The target was a DUF2922 domain-containing protein from Candidatus Avacidaminococcus intestinavium: MSKVLELVFKDAKGKTKSFNINDPRDTVTKAEAETAMKSIITANVFNTTNGDLTDISEARVRTTVVEPLA

The starting binder was an antibody Fv: VH: QVQLLESGGKLVKPGGSLRLSCAASGFTFSNYGMIWIRQAPGKGLEWISYINSDGDNKIYADSLMGRFTISRDNAKNSLYLQMNSLRTEDTAVYYCARDLATGSDPNVPSVGMDHWGQGTLVTVSS VL: DIVMTQSPLSLPVTPGEPASISCRSSQSSVDKKGMHFLEWYLQKPGQSPQLLIYLILLLASGVPDRFSGSGSGTDFTLKISRVEAEDAGVYYCMQANHDSWTFGGGTKVEIK

Folding the sequences together gives this model.
């Protein structure tokens, strides 16, 4: 089982950009993730092809399970 | 279980060269950026170098003045640090660590070093 | 280049009491090109460092809830709500962006 925390932002042209973080703790909350994302936006002079990140789109955890066949 | 094991640390004379290795196991090595960090005896931590998962983006601390080269071999699950023109101030324990962020996008900064090796001691002395 | 200044340099603490460690950067994250990520590490005696906090406030996997991070701009804080004996060691903050990584000088936490 693997988990990836996906922090999905919008840039100035409305396109999405995702930052993906391995192995988040099980108890990470939406509020914590969004607080971190707001700090990134506030501090961010990060350039995408569409300009700076301007807004939060989504914070989510993707879980992948791979079962070997018997 | 994620494991990182540094090797190659030894006593060398000033001006010498040394290659450090870091063997990775328990994770898909080719998905992760990797970092070298050092700690002089009794001192704090100093970041040295970063290499992304594909090996095509490499970043070095300015203090190295081009003397060190980071590399990786994803087929062997191994990270390397080639150190040339060694000086006494390079005496330290050298750690490898993996980056918590996924992917190889050069515009995504390192997020955190979630697993570290035990370190290997390099001593540069006459 | 960014300098990360930690205070205090040494922090003796009685078990069960709170602890607070400060980290200040010489540059505001809004003043420097690129994103700034702020992390906290603990190095217990005789061990390799371990990640406690990334992205200012997110706890790493396996880290107890008594740890918390906060801050913005140039000023960041690590708090331990109730210090335990196993929390002894040297705490480091680190800023990271796409072209620069800098550790603070460290804060030694000692259990009285």

In the starting model, CDR-H3 lay along the target strand at K17 to N22, while the light chain covered the helix at E32 to I40 and reached loop residues R25 and F46. Antibody residues are marked heavy or light, unmarked ones belong to the target, and numbering is sequential along each chain. Every structure, gain, loss and neutral result here was computed rather than measured.

## Variant 1: CDR-L2

Light L58V was predicted to be deleterious. The leucine had rested against E32 and A36 on the helix. Valine may have been too short to fill that space, but no reliable pose emerged to check this.

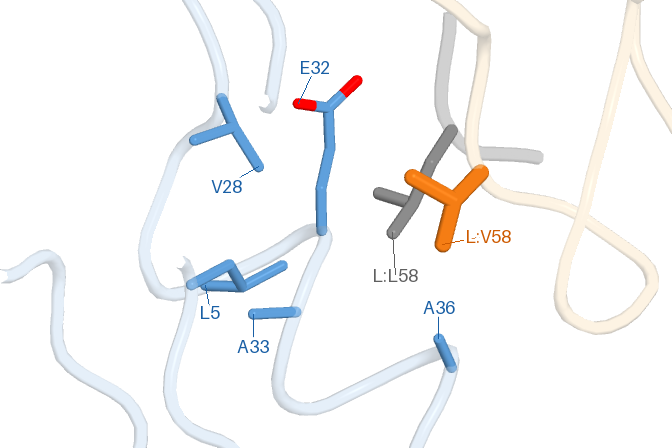
Light L58V is shown near E32 and A36, with the old side chain gray, the new one orange and target residues blue. Only one of the repeated predictions is pictured each time, with dashes for its possible hydrogen bonds; the discussion ignores those that don't recur across predictions.

## Variant 2: CDR-L2

With light L59Y, predicted affinity fell. The leucine had lain against R25. The tyrosine variant could not be placed with confidence, so a poor fit for the larger ring was only a guess.

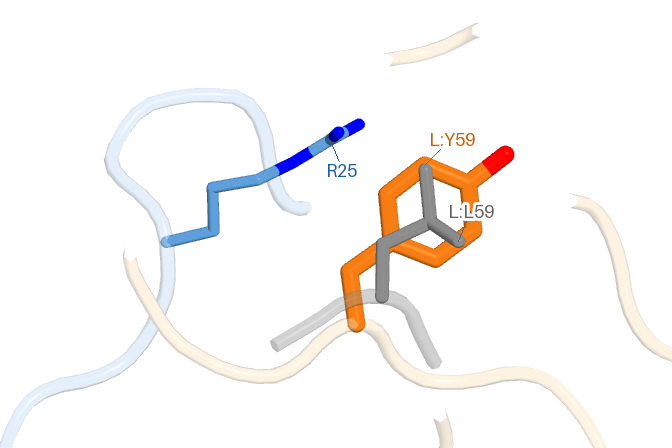
Light L59Y is shown beside target R25.

## Variant 3: CDR-H1 and light framework

Heavy Y32N/light Y54F was computed to be unfavorable. The small asparagine kept little of the tyrosine's contact with N22, whereas light F54 still met I21. Heavy L100 also lost a hydrogen bond to N22. That pointed toward the heavy replacement, though neither was tested alone.

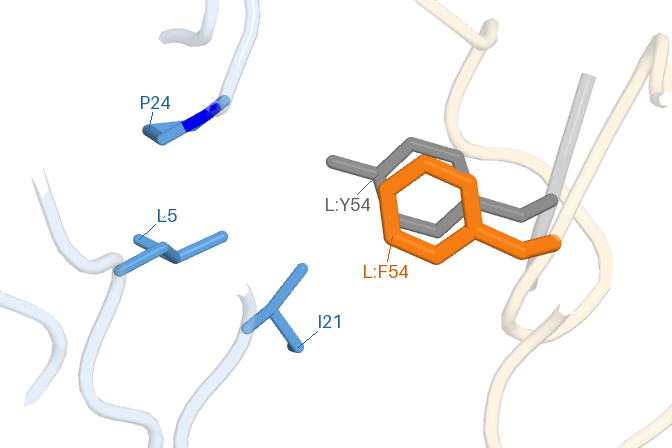
Light Y54F is shown with target L5, I21 and P24.

## Variant 4: CDR-L1

Light G34Q was predicted to be neutral and was not kept. Like glycine, glutamine only grazed the loop around V45. Nearby contacts were traded, with light M35 gaining V45 and losing F19.

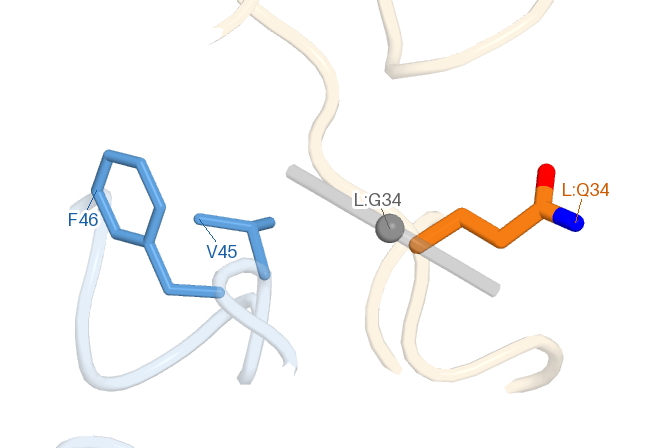
Light G34Q is shown near target V45 and F46.

## Variant 5: CDR-L2

Predicted affinity decreased with light L58I/A60G. Isoleucine held A36 but lost E32, while light position 60 stayed marginal to R25. As with valine, branching close to the backbone may have suited the helix poorly, although the glycine could also have contributed.

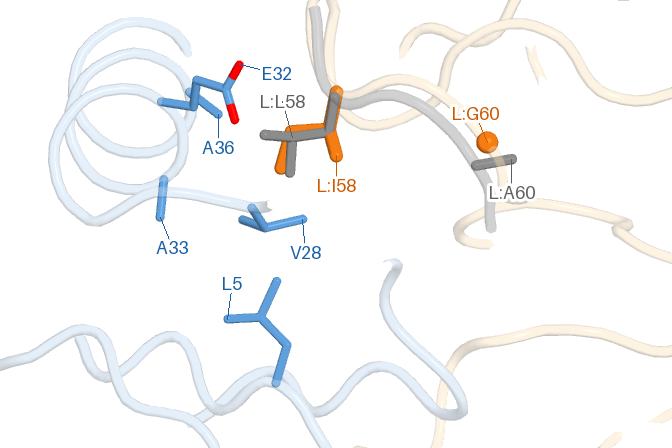
Light L58I/A60G is shown with target V28, E32 and A36.

## Variant 6: CDR-H1 and CDR-H3

Heavy Y32F/P106M was predicted to be beneficial and became the parent sequence. The proline had made no lasting contact, but in a shifted pose methionine reached F9, K17, S18, F19, F46 and L53. Heavy F32 stayed against N22. Fitting a flexible, nonpolar side chain into this largely hydrophobic patch was a plausible explanation, though the replacements were not separated.

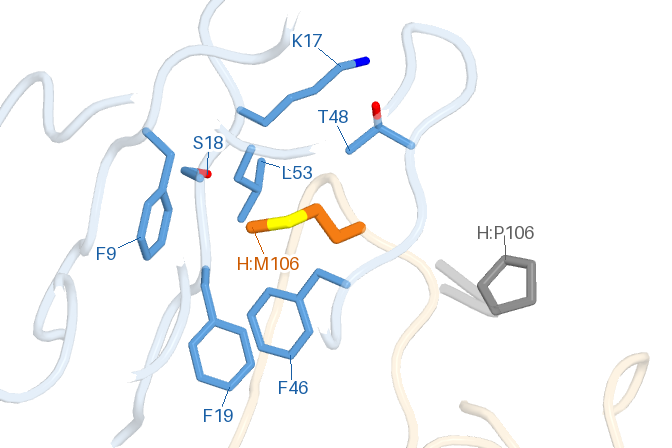
Heavy P106M is shown among target F9, F19, F46 and L53, with the old binder laid onto the new pose.

## Variant 7: CDR-H3

Heavy N107S/V111T left predicted affinity about level, and the parent sequence stood. Serine skimmed N47 as asparagine had, and threonine, similar in shape to valine, preserved the F19 contact.

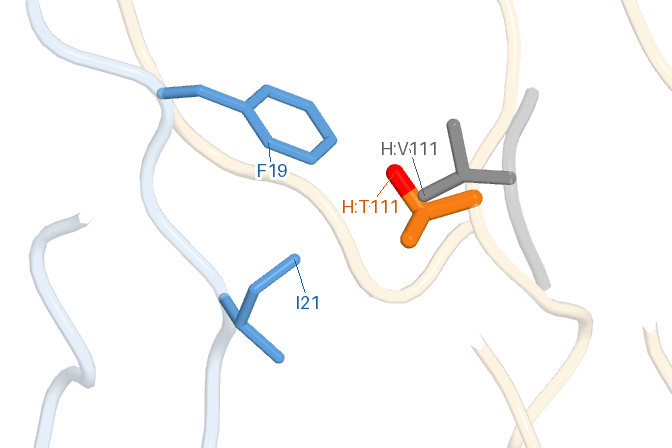
Heavy V111T is shown with target F19 and I21.

## Variant 8: CDR-H3

Heavy L100V was computed to be neutral and was not adopted. Valine still touched I21 and kept the main-chain hydrogen bond with N22, which requires no particular side chain.

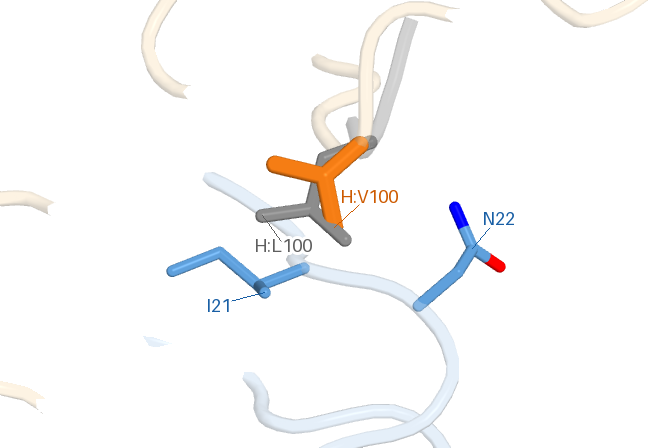
Heavy L100V is shown beside target I21 and N22.

## Variant 9: CDR-H3 and CDR-L2

Heavy V108H/light S61I was predicted to be neutral and was set aside. Histidine gave up the valine's contacts with F19 and F46, while light I61 remained peripheral near D23 and R25. The lost contacts may have mattered little, unless the two effects cancelled.

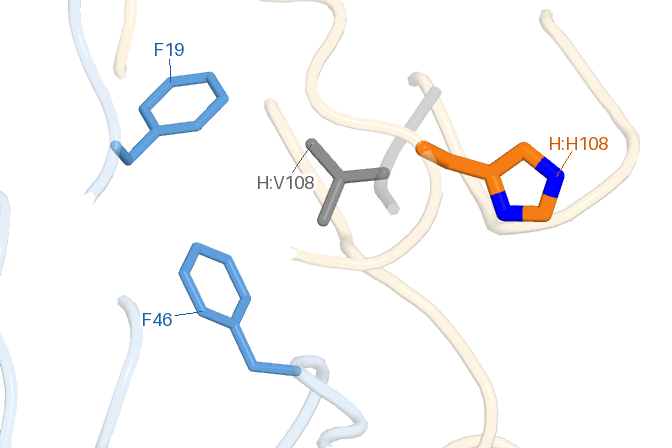
Heavy V108H is shown with target F19 and F46.

## Variant 10: CDR-H3 and CDR-L1

Predicted affinity rose with heavy L100M/light D31E, and both were carried forward. Methionine kept the leucine's contacts and added a backbone hydrogen bond to N22. Heavy T102 also bonded to N22, and heavy V111 regained I21. Light position 31 had no stable contact before or after, so better seating of CDR-H3 seemed likely, without proof of which replacement caused it.

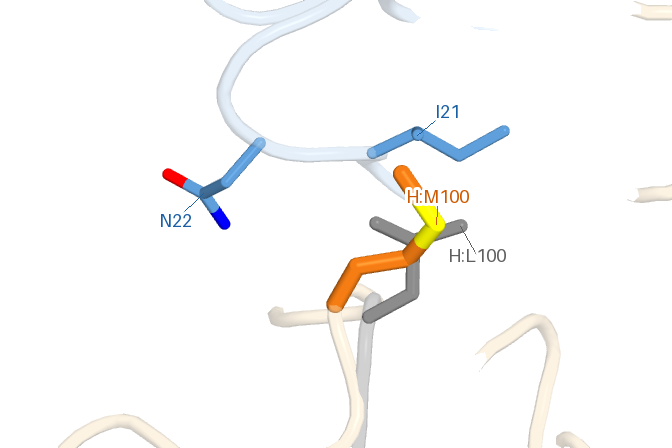
Heavy L100M is shown beside target I21 and N22.

## Variant 11: CDR-H3

Heavy A101N was computed to be favorable and joined the parent sequence. Asparagine, like alanine, only brushed N20, but heavy G103 gained a main-chain hydrogen bond there and light L55 met F19. The heavy R98 salt bridge to D23 was lost, as were the recently gained bonds to N22. The benefit was probably indirect, through loop shape.

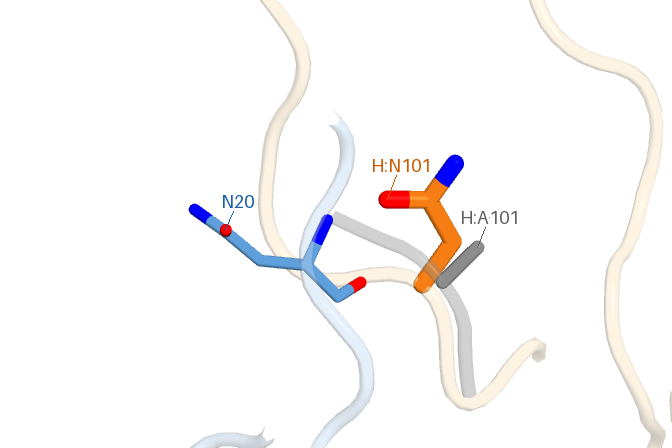
Heavy A101N is shown next to target N20.

## Variant 12: CDR-H2

With heavy S53P, predicted affinity was essentially unchanged, and the parent sequence stayed. Neither residue engaged the target steadily, and a new contact between light L55 and I40 brought no evident benefit.

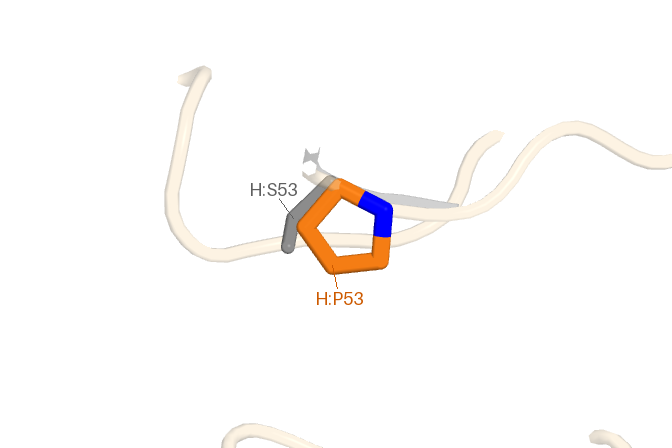
Heavy S53P is shown with no target residue close enough to draw.

## Variant 13: CDR-H3

Heavy D105G/V111M was predicted to be strongly deleterious. Aspartate had lain against K17 and hydrogen-bonded to S18, whereas glycine kept only a faint K17 contact. Methionine met F19 and I21 as valine had. Heavy G103 lost its N20 bond and heavy M106 lost F9, suggesting that glycine's flexibility, methionine's bulk or both unsettled the loop.

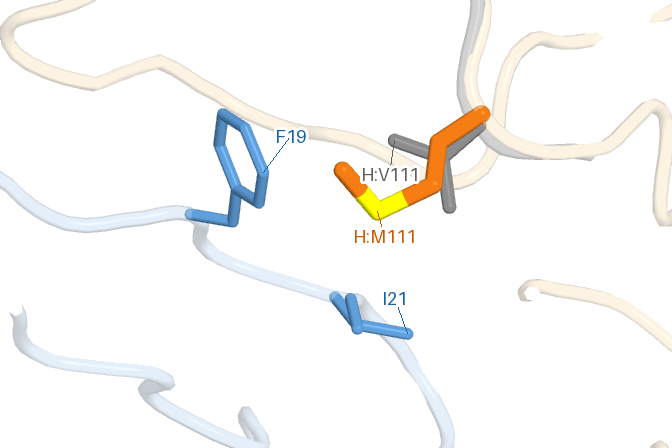
Heavy V111M is shown with target F19 and I21.

## Variant 14: CDR-H3 and CDR-L2

Predicted affinity fell with heavy D114S/light S61G. Serine lost the aspartate's slight contact with N22, and light position 61 stayed marginal. The heavy R98 salt bridge returned, but heavy G103 and S104 lost hydrogen bonds to N20 and S18, which may have mattered more.

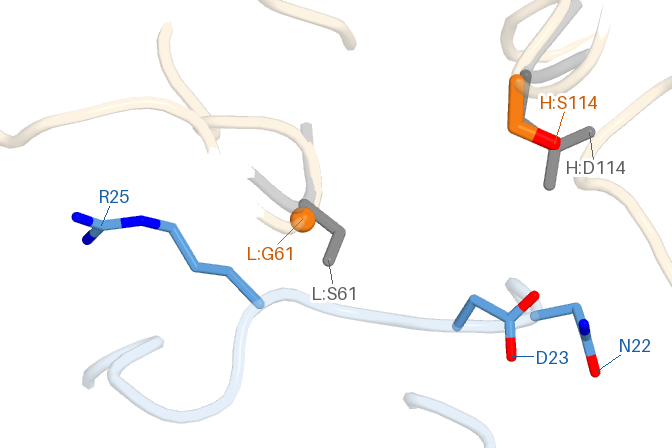
Heavy D114S/light S61G is shown with target N22, D23 and R25.

## Variant 15: CDR-L1 and CDR-L3

Light F37S/H98E was computed to be unfavorable. Phenylalanine had covered F19 and I40, while serine scarcely reached I40. Glutamate put a negative charge near D52, where histidine had made no regular contact, and the pose shifted. Lost hydrophobic burial and charge repulsion were both plausible causes.

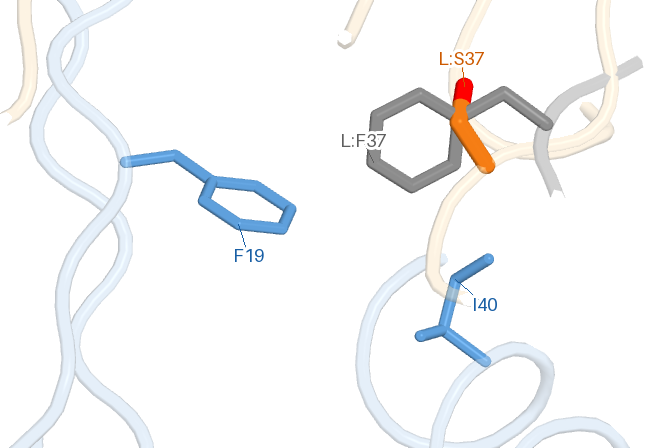
Light F37S is shown with target F19 and I40.

## Variant 16: CDR-L2

Predicted affinity decreased sharply with light L58F. The ring kept E32 and A36 and added V28 and A33, so the contacts did not explain the drop. Together with the valine and isoleucine variants, this suggested a preference for leucine's particular shape.

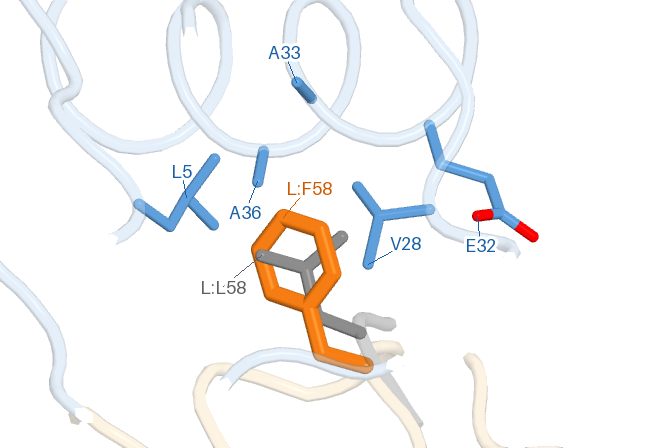
Light L58F is shown among target V28, E32, A33 and A36.

## Variant 17: CDR-L1

Light M35W was computed to be highly unfavorable. Methionine had spanned I40 and F46, but tryptophan held only F46. The rigid indole probably could not follow a surface that a slender, flexible chain could.

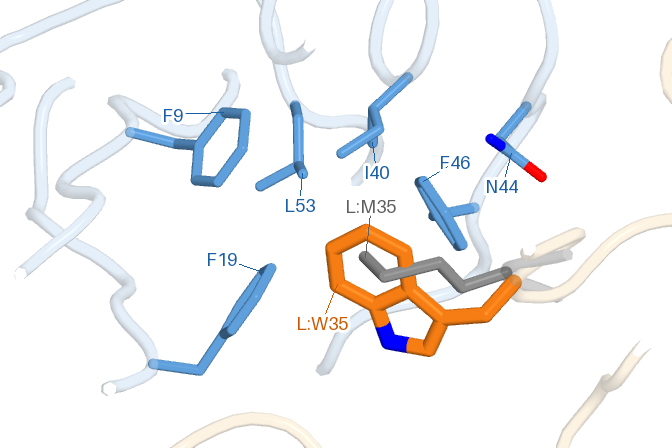
Light M35W is shown with target F19, I40 and F46.

## The resulting design

The best design was variant 11, carrying heavy Y32F/L100M/A101N/P106M and light D31E. It was predicted to be far more favorable than the start, with a confidently modelled interface.

Its sequence was: VH: QVQLLESGGKLVKPGGSLRLSCAASGFTFSNFGMIWIRQAPGKGLEWISYINSDGDNKIYADSLMGRFTISRDNAKNSLYLQMNSLRTEDTAVYYCARDMNTGSDMNVPSVGMDHWGQGTLVTVSS VL: DIVMTQSPLSLPVTPGEPASISCRSSQSSVEKKGMHFLEWYLQKPGQSPQLLIYLILLLASGVPDRFSGSGSGTDFTLKISRVEAEDAGVYYCMQANHDSWTFGGGTKVEIK

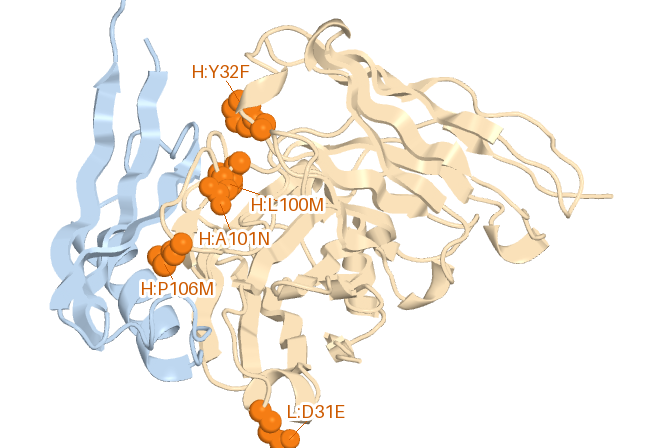
The final complex is shown with the target pale blue, the binder pale orange and side chains that differ from the start as orange spheres.

The predictions favored a CDR-H3 that paired with the target strand, with heavy M100 and T102 to D105 hydrogen-bonding to N22, N20 and S18, largely through the backbone. They also favored nonpolar cover around F19, I40 and F46, from flexible methionines at heavy 106 and light 35 and an aromatic ring at light 37. Leucine was preferred at light 58 against the helix and at light 59 beside R25, which also formed a salt bridge with light D65. An aromatic residue at heavy 32 maintained contact with N22.

The predictions argued against large rings at light 35, 58 and 59, and against beta-branching at light 58. Less certainly, because the replacements came in pairs, they disfavored glycine at heavy 105, extra bulk at heavy 111 and an acidic residue near D52. Preserving the strand hydrogen bonds appeared to matter more than recovering the salt bridge to D23.